# Editing a minibinder against Rpo6

The target is the archaeal DNA-directed RNA polymerase subunit Rpo6.

Target sequence: MIGPPKLTRFERARIVGARALQIAMGAPILVEPPKAPANPIDIALQELESGILPITIRRTLPDETYQDIPLKWLFKS

Starting binder sequence: GEEEEEVIDYAQEELPPEVLKQVLELLEKEVRDHPEEFKRDSAAGLGKLTIRMPFDEDGSSIFEAPMKLIPRPGGVSVEINIRLRIFKR

A model of the two together, with the target as the first chain:
Amino acid sequence: MIGPPKLTRFERARIVGARALQIAMGAPILVEPPKAPANPIDIALQELESGILPITIRRTLPDETYQDIPLKWLFKS
Amino acid sequence: GEEEEEVIDYAQEELPPEVLKQVLELLEKEVRDHPEEFKRDSAAGLGKLTIRMPFDEDGSSIFEAPMKLIPRPGGVSVEINIRLRIFKR
């Protein structure tokens, strides 16, 4: 596997940002939102923490070799 | 046949501005708070990330956010280039 067996903090931030933008653009929310008003970033964080996001990341090395990694592989304990 | 997939390529200026600003601040804060970790991950090739996720029942998206530390007087700045592509049927 390319890279560590868990999300880096920077990959996590990118995933949260990507999902927040999707939500702002009208994507369906996959979790029950908080009762208080919540911005798309808060909703995206809740979705990520729940483990429900069907995400594949691609890690690409400088020599252009790459691996597509389902997010569920990176949540193994 | 018919083209079932439309590709909408969103540059940063075409994205929802309030949420985009929040996303840029989020990304920038992580890099500013952890610059040595960012440099280590980038040297290991973990700085080039493409994210694929569903958008809705009929579509998917690809998201990229390359980030680069730029030396500046008084410290560093973070350059972030967001690209979102949506593929719809």

All structures and outcomes here are computed predictions, not experimental measurements.

## Design 1: leucine in place of Asp41, asparagine in place of Met53

True or false: with these edits, the binder is predicted to bind less well than the starting design.

Result: True. In the binder's second strand, Met53 lies against target Arg19, Gln22 and Ile55, while the shorter, polar asparagine only grazes Gln22. Leucine in the second helix keeps target Phe10 and adds Thr8, so the lost methionine packing is the likelier cause.

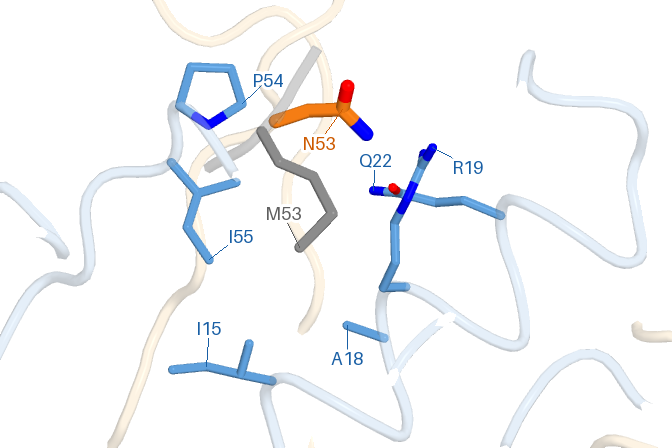
Asparagine in place of Met53 near target Arg19, Gln22 and Ile55, with the old side chain gray, the new one orange and target residues blue. Each close-up shows one of several predicted models, with close polar atoms joined by dashes; the text follows the consensus of the predictions, so the two can differ.

## Design 2: arginine in place of Leu27, phenylalanine in place of Leu49, glycine in place of Met67

Do these edits give better affinity than the running best has?

Result: No, predicted affinity is poorer. All three positions touch target Arg14. Arginine brings a like charge beside it, and glycine trades side-chain packing for a backbone hydrogen bond. Either may hurt, while phenylalanine retains the contacts of binder Leu49.

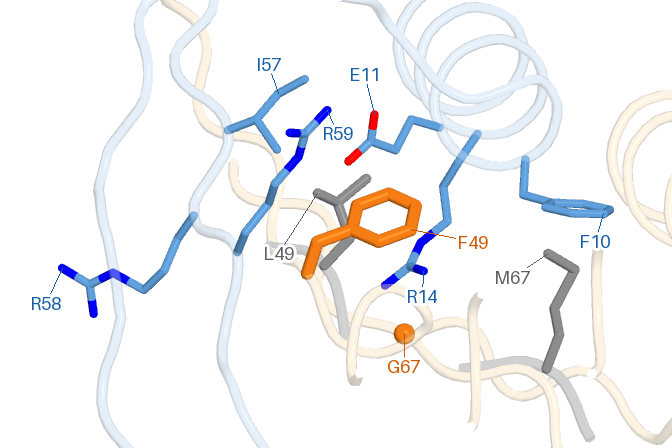
Phenylalanine in place of Leu49 and glycine in place of Met67, near target Glu11, Arg14 and Ile57.

## Design 3: valine in place of Gln22, aspartate in place of Glu37, tyrosine in place of Leu46

Are these edits neutral as far as binding goes?

Result: No, they are predicted to be highly detrimental, and no reliable complex emerges. Previously, binder Gln22 met target Ile41, binder Glu37 formed a salt bridge with target Arg9, and the binder's loop residue Leu46 made only glancing contact. Shortening the acid may weaken that bridge, but no edit is isolated.

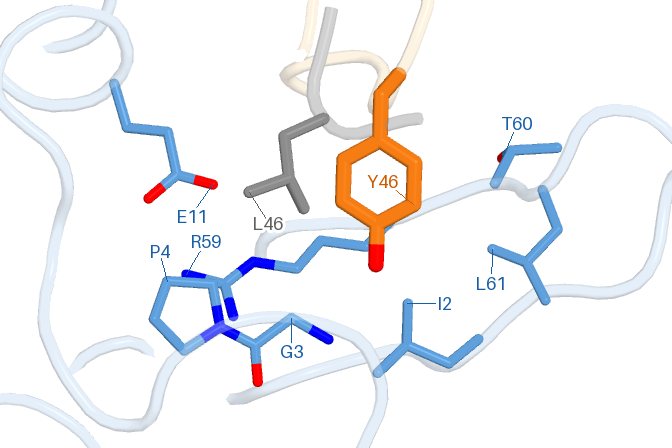
Tyrosine in place of Leu46, near target Gly3, Pro4 and Arg59.

## Design 4: glycine in place of Leu27, valine in place of Pro54

True or false: this binder is expected to fall short of the running best.

Result: True, by a wide margin. Glycine gives up leucine's contact with target Ala13 and Arg14 and may loosen the binder's first helix. Valine makes a backbone hydrogen bond with the target's own Pro54, replacing one to target Gln22. The backbone bond between binder Lys48 and target Thr60 also disappears.

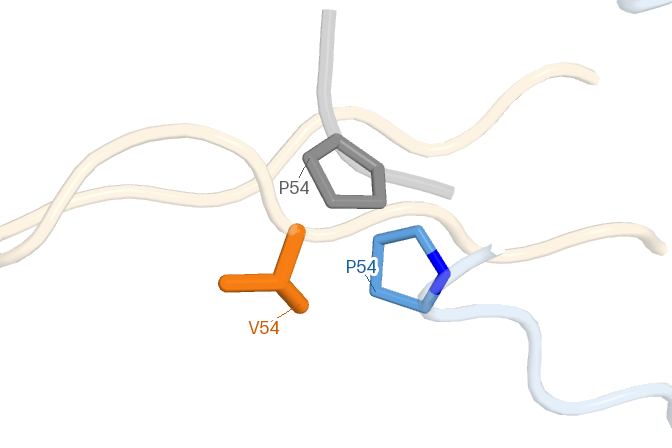
Valine in place of binder Pro54, beside target Pro54.

## Design 5: valine in place of Leu15, aspartate in place of Phe38, glycine in place of Ala65

Does this combination improve on the affinity of the running best?

Result: No, modelled affinity is far poorer. Valine keeps target Leu21 but loses Met25. Aspartate exchanges aromatic contact with target Phe10 for a salt bridge to Arg9, while binder Glu30 loses its own. Glycine scarcely reaches target Arg14. Together, the smaller residues probably surrender too much packing.

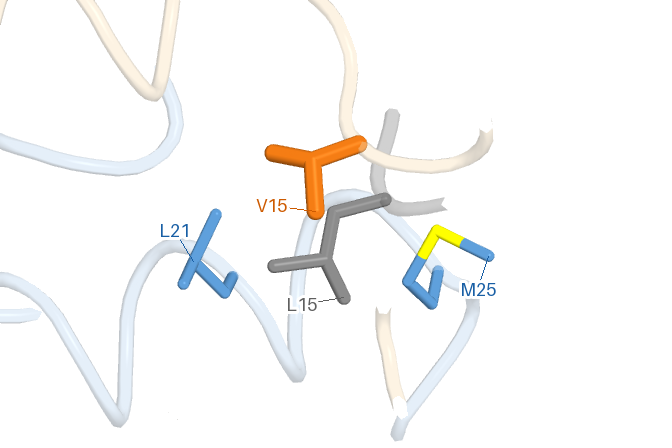
Valine in place of Leu15, near target Leu21 and Met25.

## Design 6: methionine in place of Val23, glutamate in place of Leu27, leucine in place of Val31

Are these edits to the binder's first helix neutral for binding?

Result: No, they are strongly detrimental in the prediction. Methionine loses target Ile41, and leucine only skims Phe10, which valine rested against. Glutamate forms a salt bridge with target Arg14 but gives up packing there and on Ala13. The longer side chains at 23 and 31 may fit this helix face poorly.

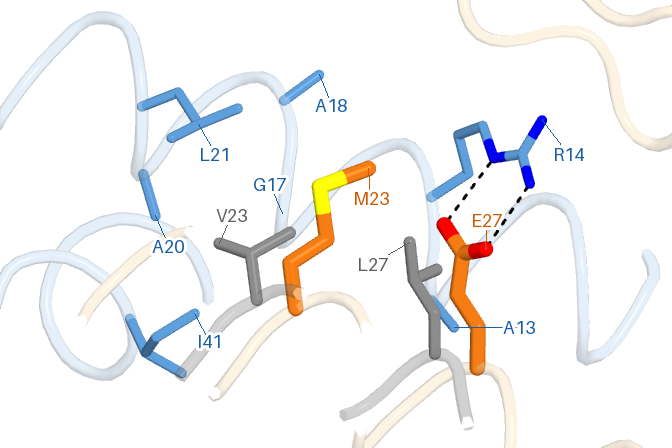
Methionine in place of Val23 and glutamate in place of Leu27, near target Arg14, Gly17 and Leu21.

## Design 7: alanine in place of Leu27, glutamate in place of Asp33, aspartate in place of Lys48

True or false: with these edits, the binder no longer binds as well as the running best.

Result: False; it is predicted to bind better, and all three edits carry forward into the new running best. The contacts do not readily explain why. Alanine only brushes target Ala13, position 33 still has no stable contact, and aspartate stays against target Thr60 without the earlier backbone bond. Binder Met67 does gain contact with target Phe10.

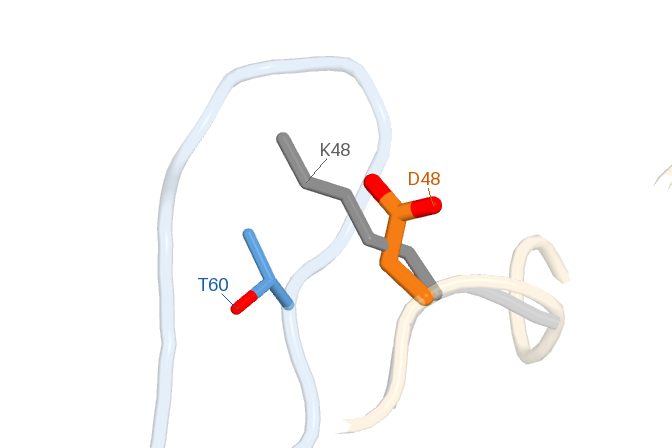
Aspartate in place of Lys48, beside target Thr60.

## Design 8: isoleucine in place of Tyr10, arginine in place of Phe38, threonine in place of Phe63

Does replacing these aromatic residues give better affinity than the running best has?

Result: No, computed affinity is much poorer. Isoleucine still meets target Met25, and arginine still meets Phe10. Threonine, in the third strand, hydrogen-bonds to target Gln22 but leaves Ala18 and Leu21. Binder Leu15 also loses target Leu21 and Met25, suggesting that this nonpolar patch is less well covered.

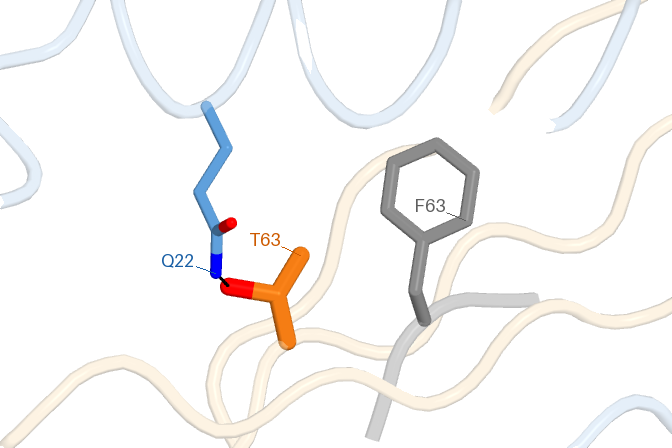
Threonine in place of Phe63 near target Gln22, with the old binder superimposed on the new pose.

## Design 9: tryptophan in place of Ala27, glutamate in place of Ala65

Is replacing these alanines neutral for binding?

Result: No, predicted binding is far weaker. Tryptophan adds contact with target Arg14 and Gly17 and hydrogen-bonds to the Ala13 backbone. Glutamate, despite its complementary charge, loses alanine's packing and backbone bond with target Arg14. Larger residues may disturb the fit around that arginine.

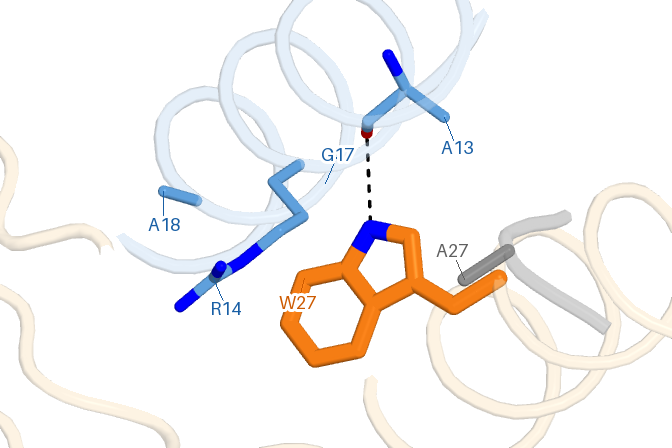
Tryptophan in place of Ala27, near target Ala13, Arg14 and Gly17.

## Design 10: arginine in place of Glu37, tyrosine in place of Leu49, lysine in place of Met53

True or false: this binder is modelled to bind less well than the running best.

Result: True, far less well, and its placement on the target is uncertain. The old contacts suggest reasons: arginine reverses the charge that paired with target Arg9, tyrosine needs more room near target Ile57, and lysine brings positive charge toward target Arg19.

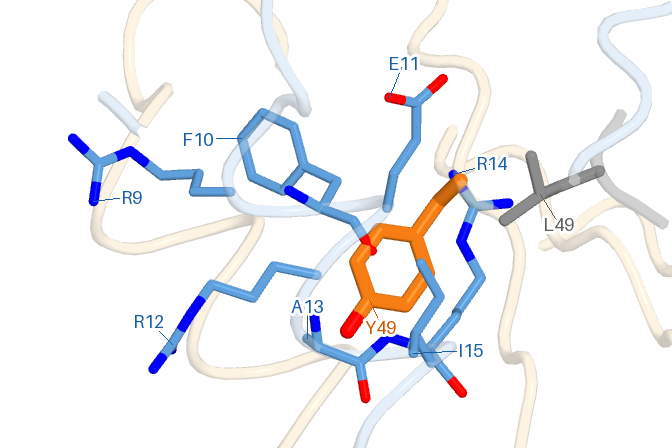
Tyrosine in place of Leu49 near target Glu11 and Arg14, with the variant overlaid on the earlier design's pose.

## Design 11: arginine in place of Glu37, serine in place of Asp48, methionine in place of Phe63

Do these edits raise affinity above that of the running best?

Result: No, expected affinity is far poorer, with no dependable bound structure. Charge reversal beside target Arg9 is again a suspect. The other edits could also matter, since binder Asp48 touched target Thr60 and binder Phe63 covered target Ala18 and Leu21.

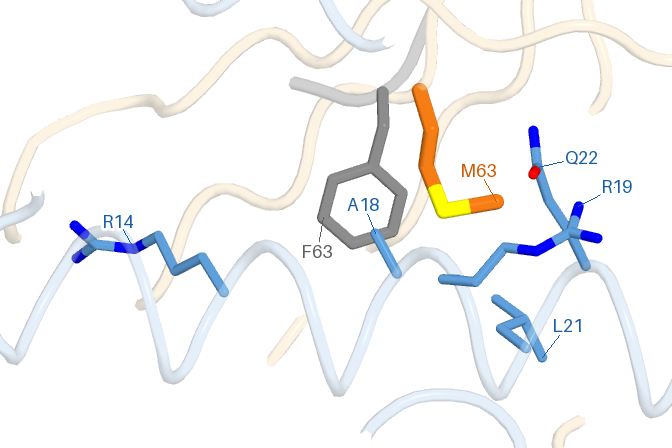
Methionine in place of Phe63, near target Ala18, Leu21 and Gln22.

## Design 12: glutamate in place of Asp41, aspartate in place of Leu49, arginine in place of Leu84

Is this combination neutral as far as binding goes?

Result: No, it is predicted to be very detrimental. Aspartate forms a salt bridge with target Arg14, but loses Ile57 and sits near the like-charged Glu11. Arginine, in the fourth strand, loses leucine's contact with target Met25. Glutamate keeps target Phe10 and adds Thr8, so putting charges where the leucines packed is the likelier problem.

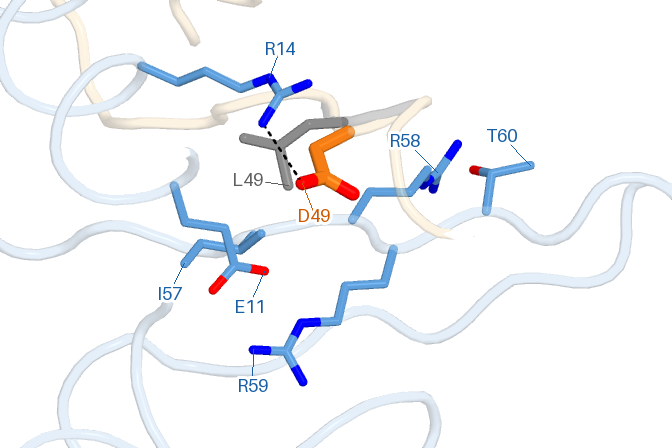
Aspartate in place of Leu49, near target Glu11, Arg14 and Ile57.

## Design 13: glutamate in place of Asp41, asparagine in place of Leu46, valine in place of Thr50

True or false: these edits leave predicted binding weaker than in the running best.

Result: True. Glutamate gains a hydrogen bond to target Thr8 and a salt bridge with Arg14, though it approaches Glu11. Asparagine loses leucine's contact with target Gly3, while valine preserves the backbone bond to target Arg58. Binder Leu15 also loses target Leu21. Which edit is responsible remains unclear.

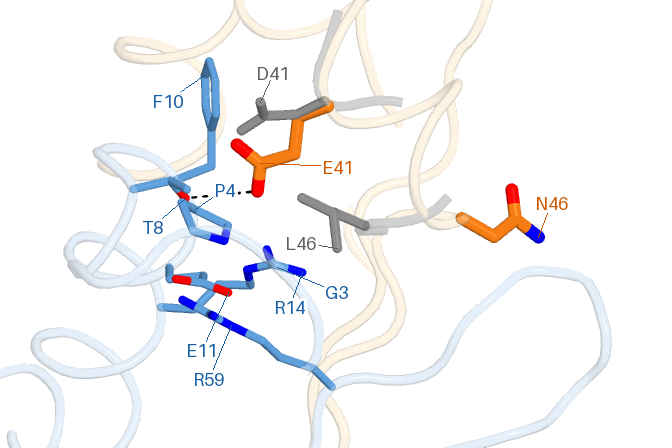
Glutamate in place of Asp41 and asparagine in place of Leu46, near target Gly3, Thr8 and Arg14.

## Design 14: arginine in place of Glu37, aspartate in place of Ala65

Does this pair give better affinity than the running best has?

Result: No, predicted affinity drops sharply, and the binder cannot be placed with confidence. Arginine removes an acidic partner of target Arg9, and aspartate replaces a small residue that sat against target Arg14. Each design with arginine at 37 lacks a reliable complex, which suggests repulsion, although that edit never appears alone.

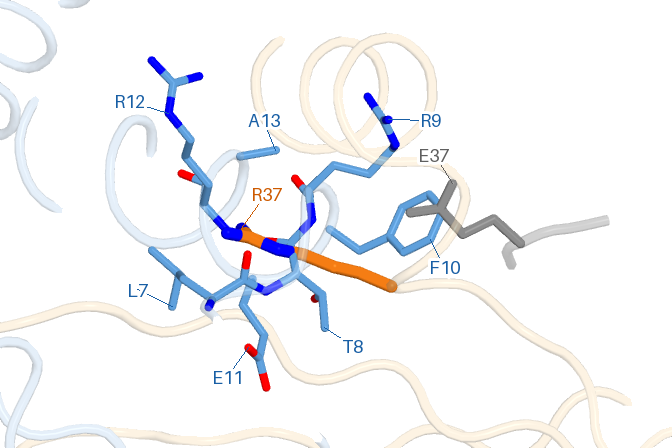
Arginine in place of Glu37 near target Arg9 and Phe10, with the variant overlaid on the earlier design's pose.

## Design 15: glutamate in place of Asp41, arginine in place of Pro66

Is this pair of edits neutral for binding?

Result: No, it is predicted to be beneficial, and both edits join the running best. Aspartate touched only target Phe10; the longer glutamate also hydrogen-bonds to Thr8 and bridges to Arg14, despite nearby Glu11. Arginine, in the third strand, makes little contact, but binder Asp48 gains a backbone bond to target Thr60. Glutamate makes the same contacts in Design 13, so the accompanying edits evidently matter.

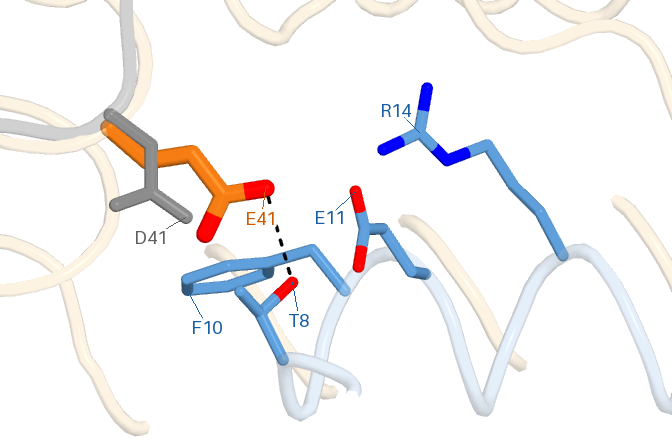
Glutamate in place of Asp41, near target Thr8, Phe10, Glu11 and Arg14.

## Design 16: valine in place of Ile51, tyrosine in place of Phe63

True or false: with these strand edits, the binder no longer binds as well as the running best.

Result: False; it is expected to bind about as well, and neither edit is kept. Valine loses target Arg14 but retains Ile15, Ala18 and Ile55. Tyrosine hydrogen-bonds to the target backbone at Ala18 and Gln22 but loses Met25. These conservative edits may each matter little, or may offset one another.

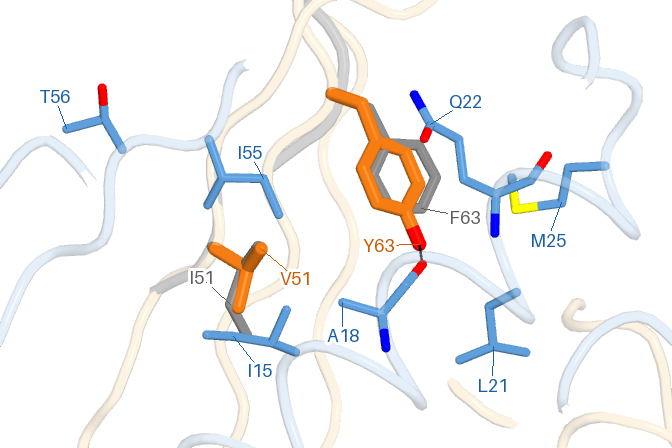
Valine in place of Ile51 and tyrosine in place of Phe63, near target Ile15, Ala18 and Gln22.

## What does this target want from a binder?

The overall best is Design 15, predicted to bind far better than the start. It carries Ala27, Glu33, Glu41, Asp48 and Arg66.

Final binder sequence: GEEEEEVIDYAQEELPPEVLKQVLELAEKEVREHPEEFKRESAAGLGDLTIRMPFDEDGSSIFEARMKLIPRPGGVSVEINIRLRIFKR

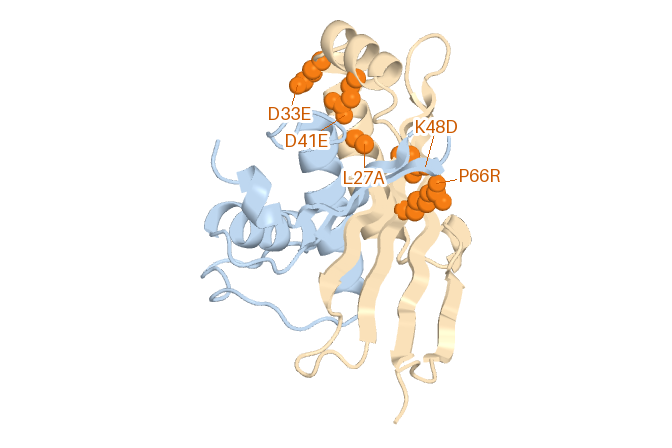
The whole final complex, with the target pale blue, the binder pale orange and side chains that differ from the start as orange spheres.

The predictions favor a binder strand, residues 48 to 52, that pairs through its backbone with target Thr56, Arg58 and Thr60. Nonpolar side chains at binder positions 49, 51 and 53 cover target Ile57, Ile15 and Ile55. Binder Leu15, Val19, Val23, Phe55 and an aromatic residue at 63 cover the target surface from Leu21 to Met25, while binder Val31 and Phe38 meet target Phe10.

They also favor well-placed acids: binder Glu30 and Glu37 for target Arg9 and, with suitable accompanying edits, binder Glu41 for target Arg14. Alanine suits binder positions 27 and 65.

Because the edits come in groups, the cautions are inferences. The predictions disfavor arginine at binder position 37, polar or charged replacements at 49 and 53, and glycine or charged residues at 27 and 65. Designs that gain a salt bridge at the expense of nonpolar packing consistently fare worse.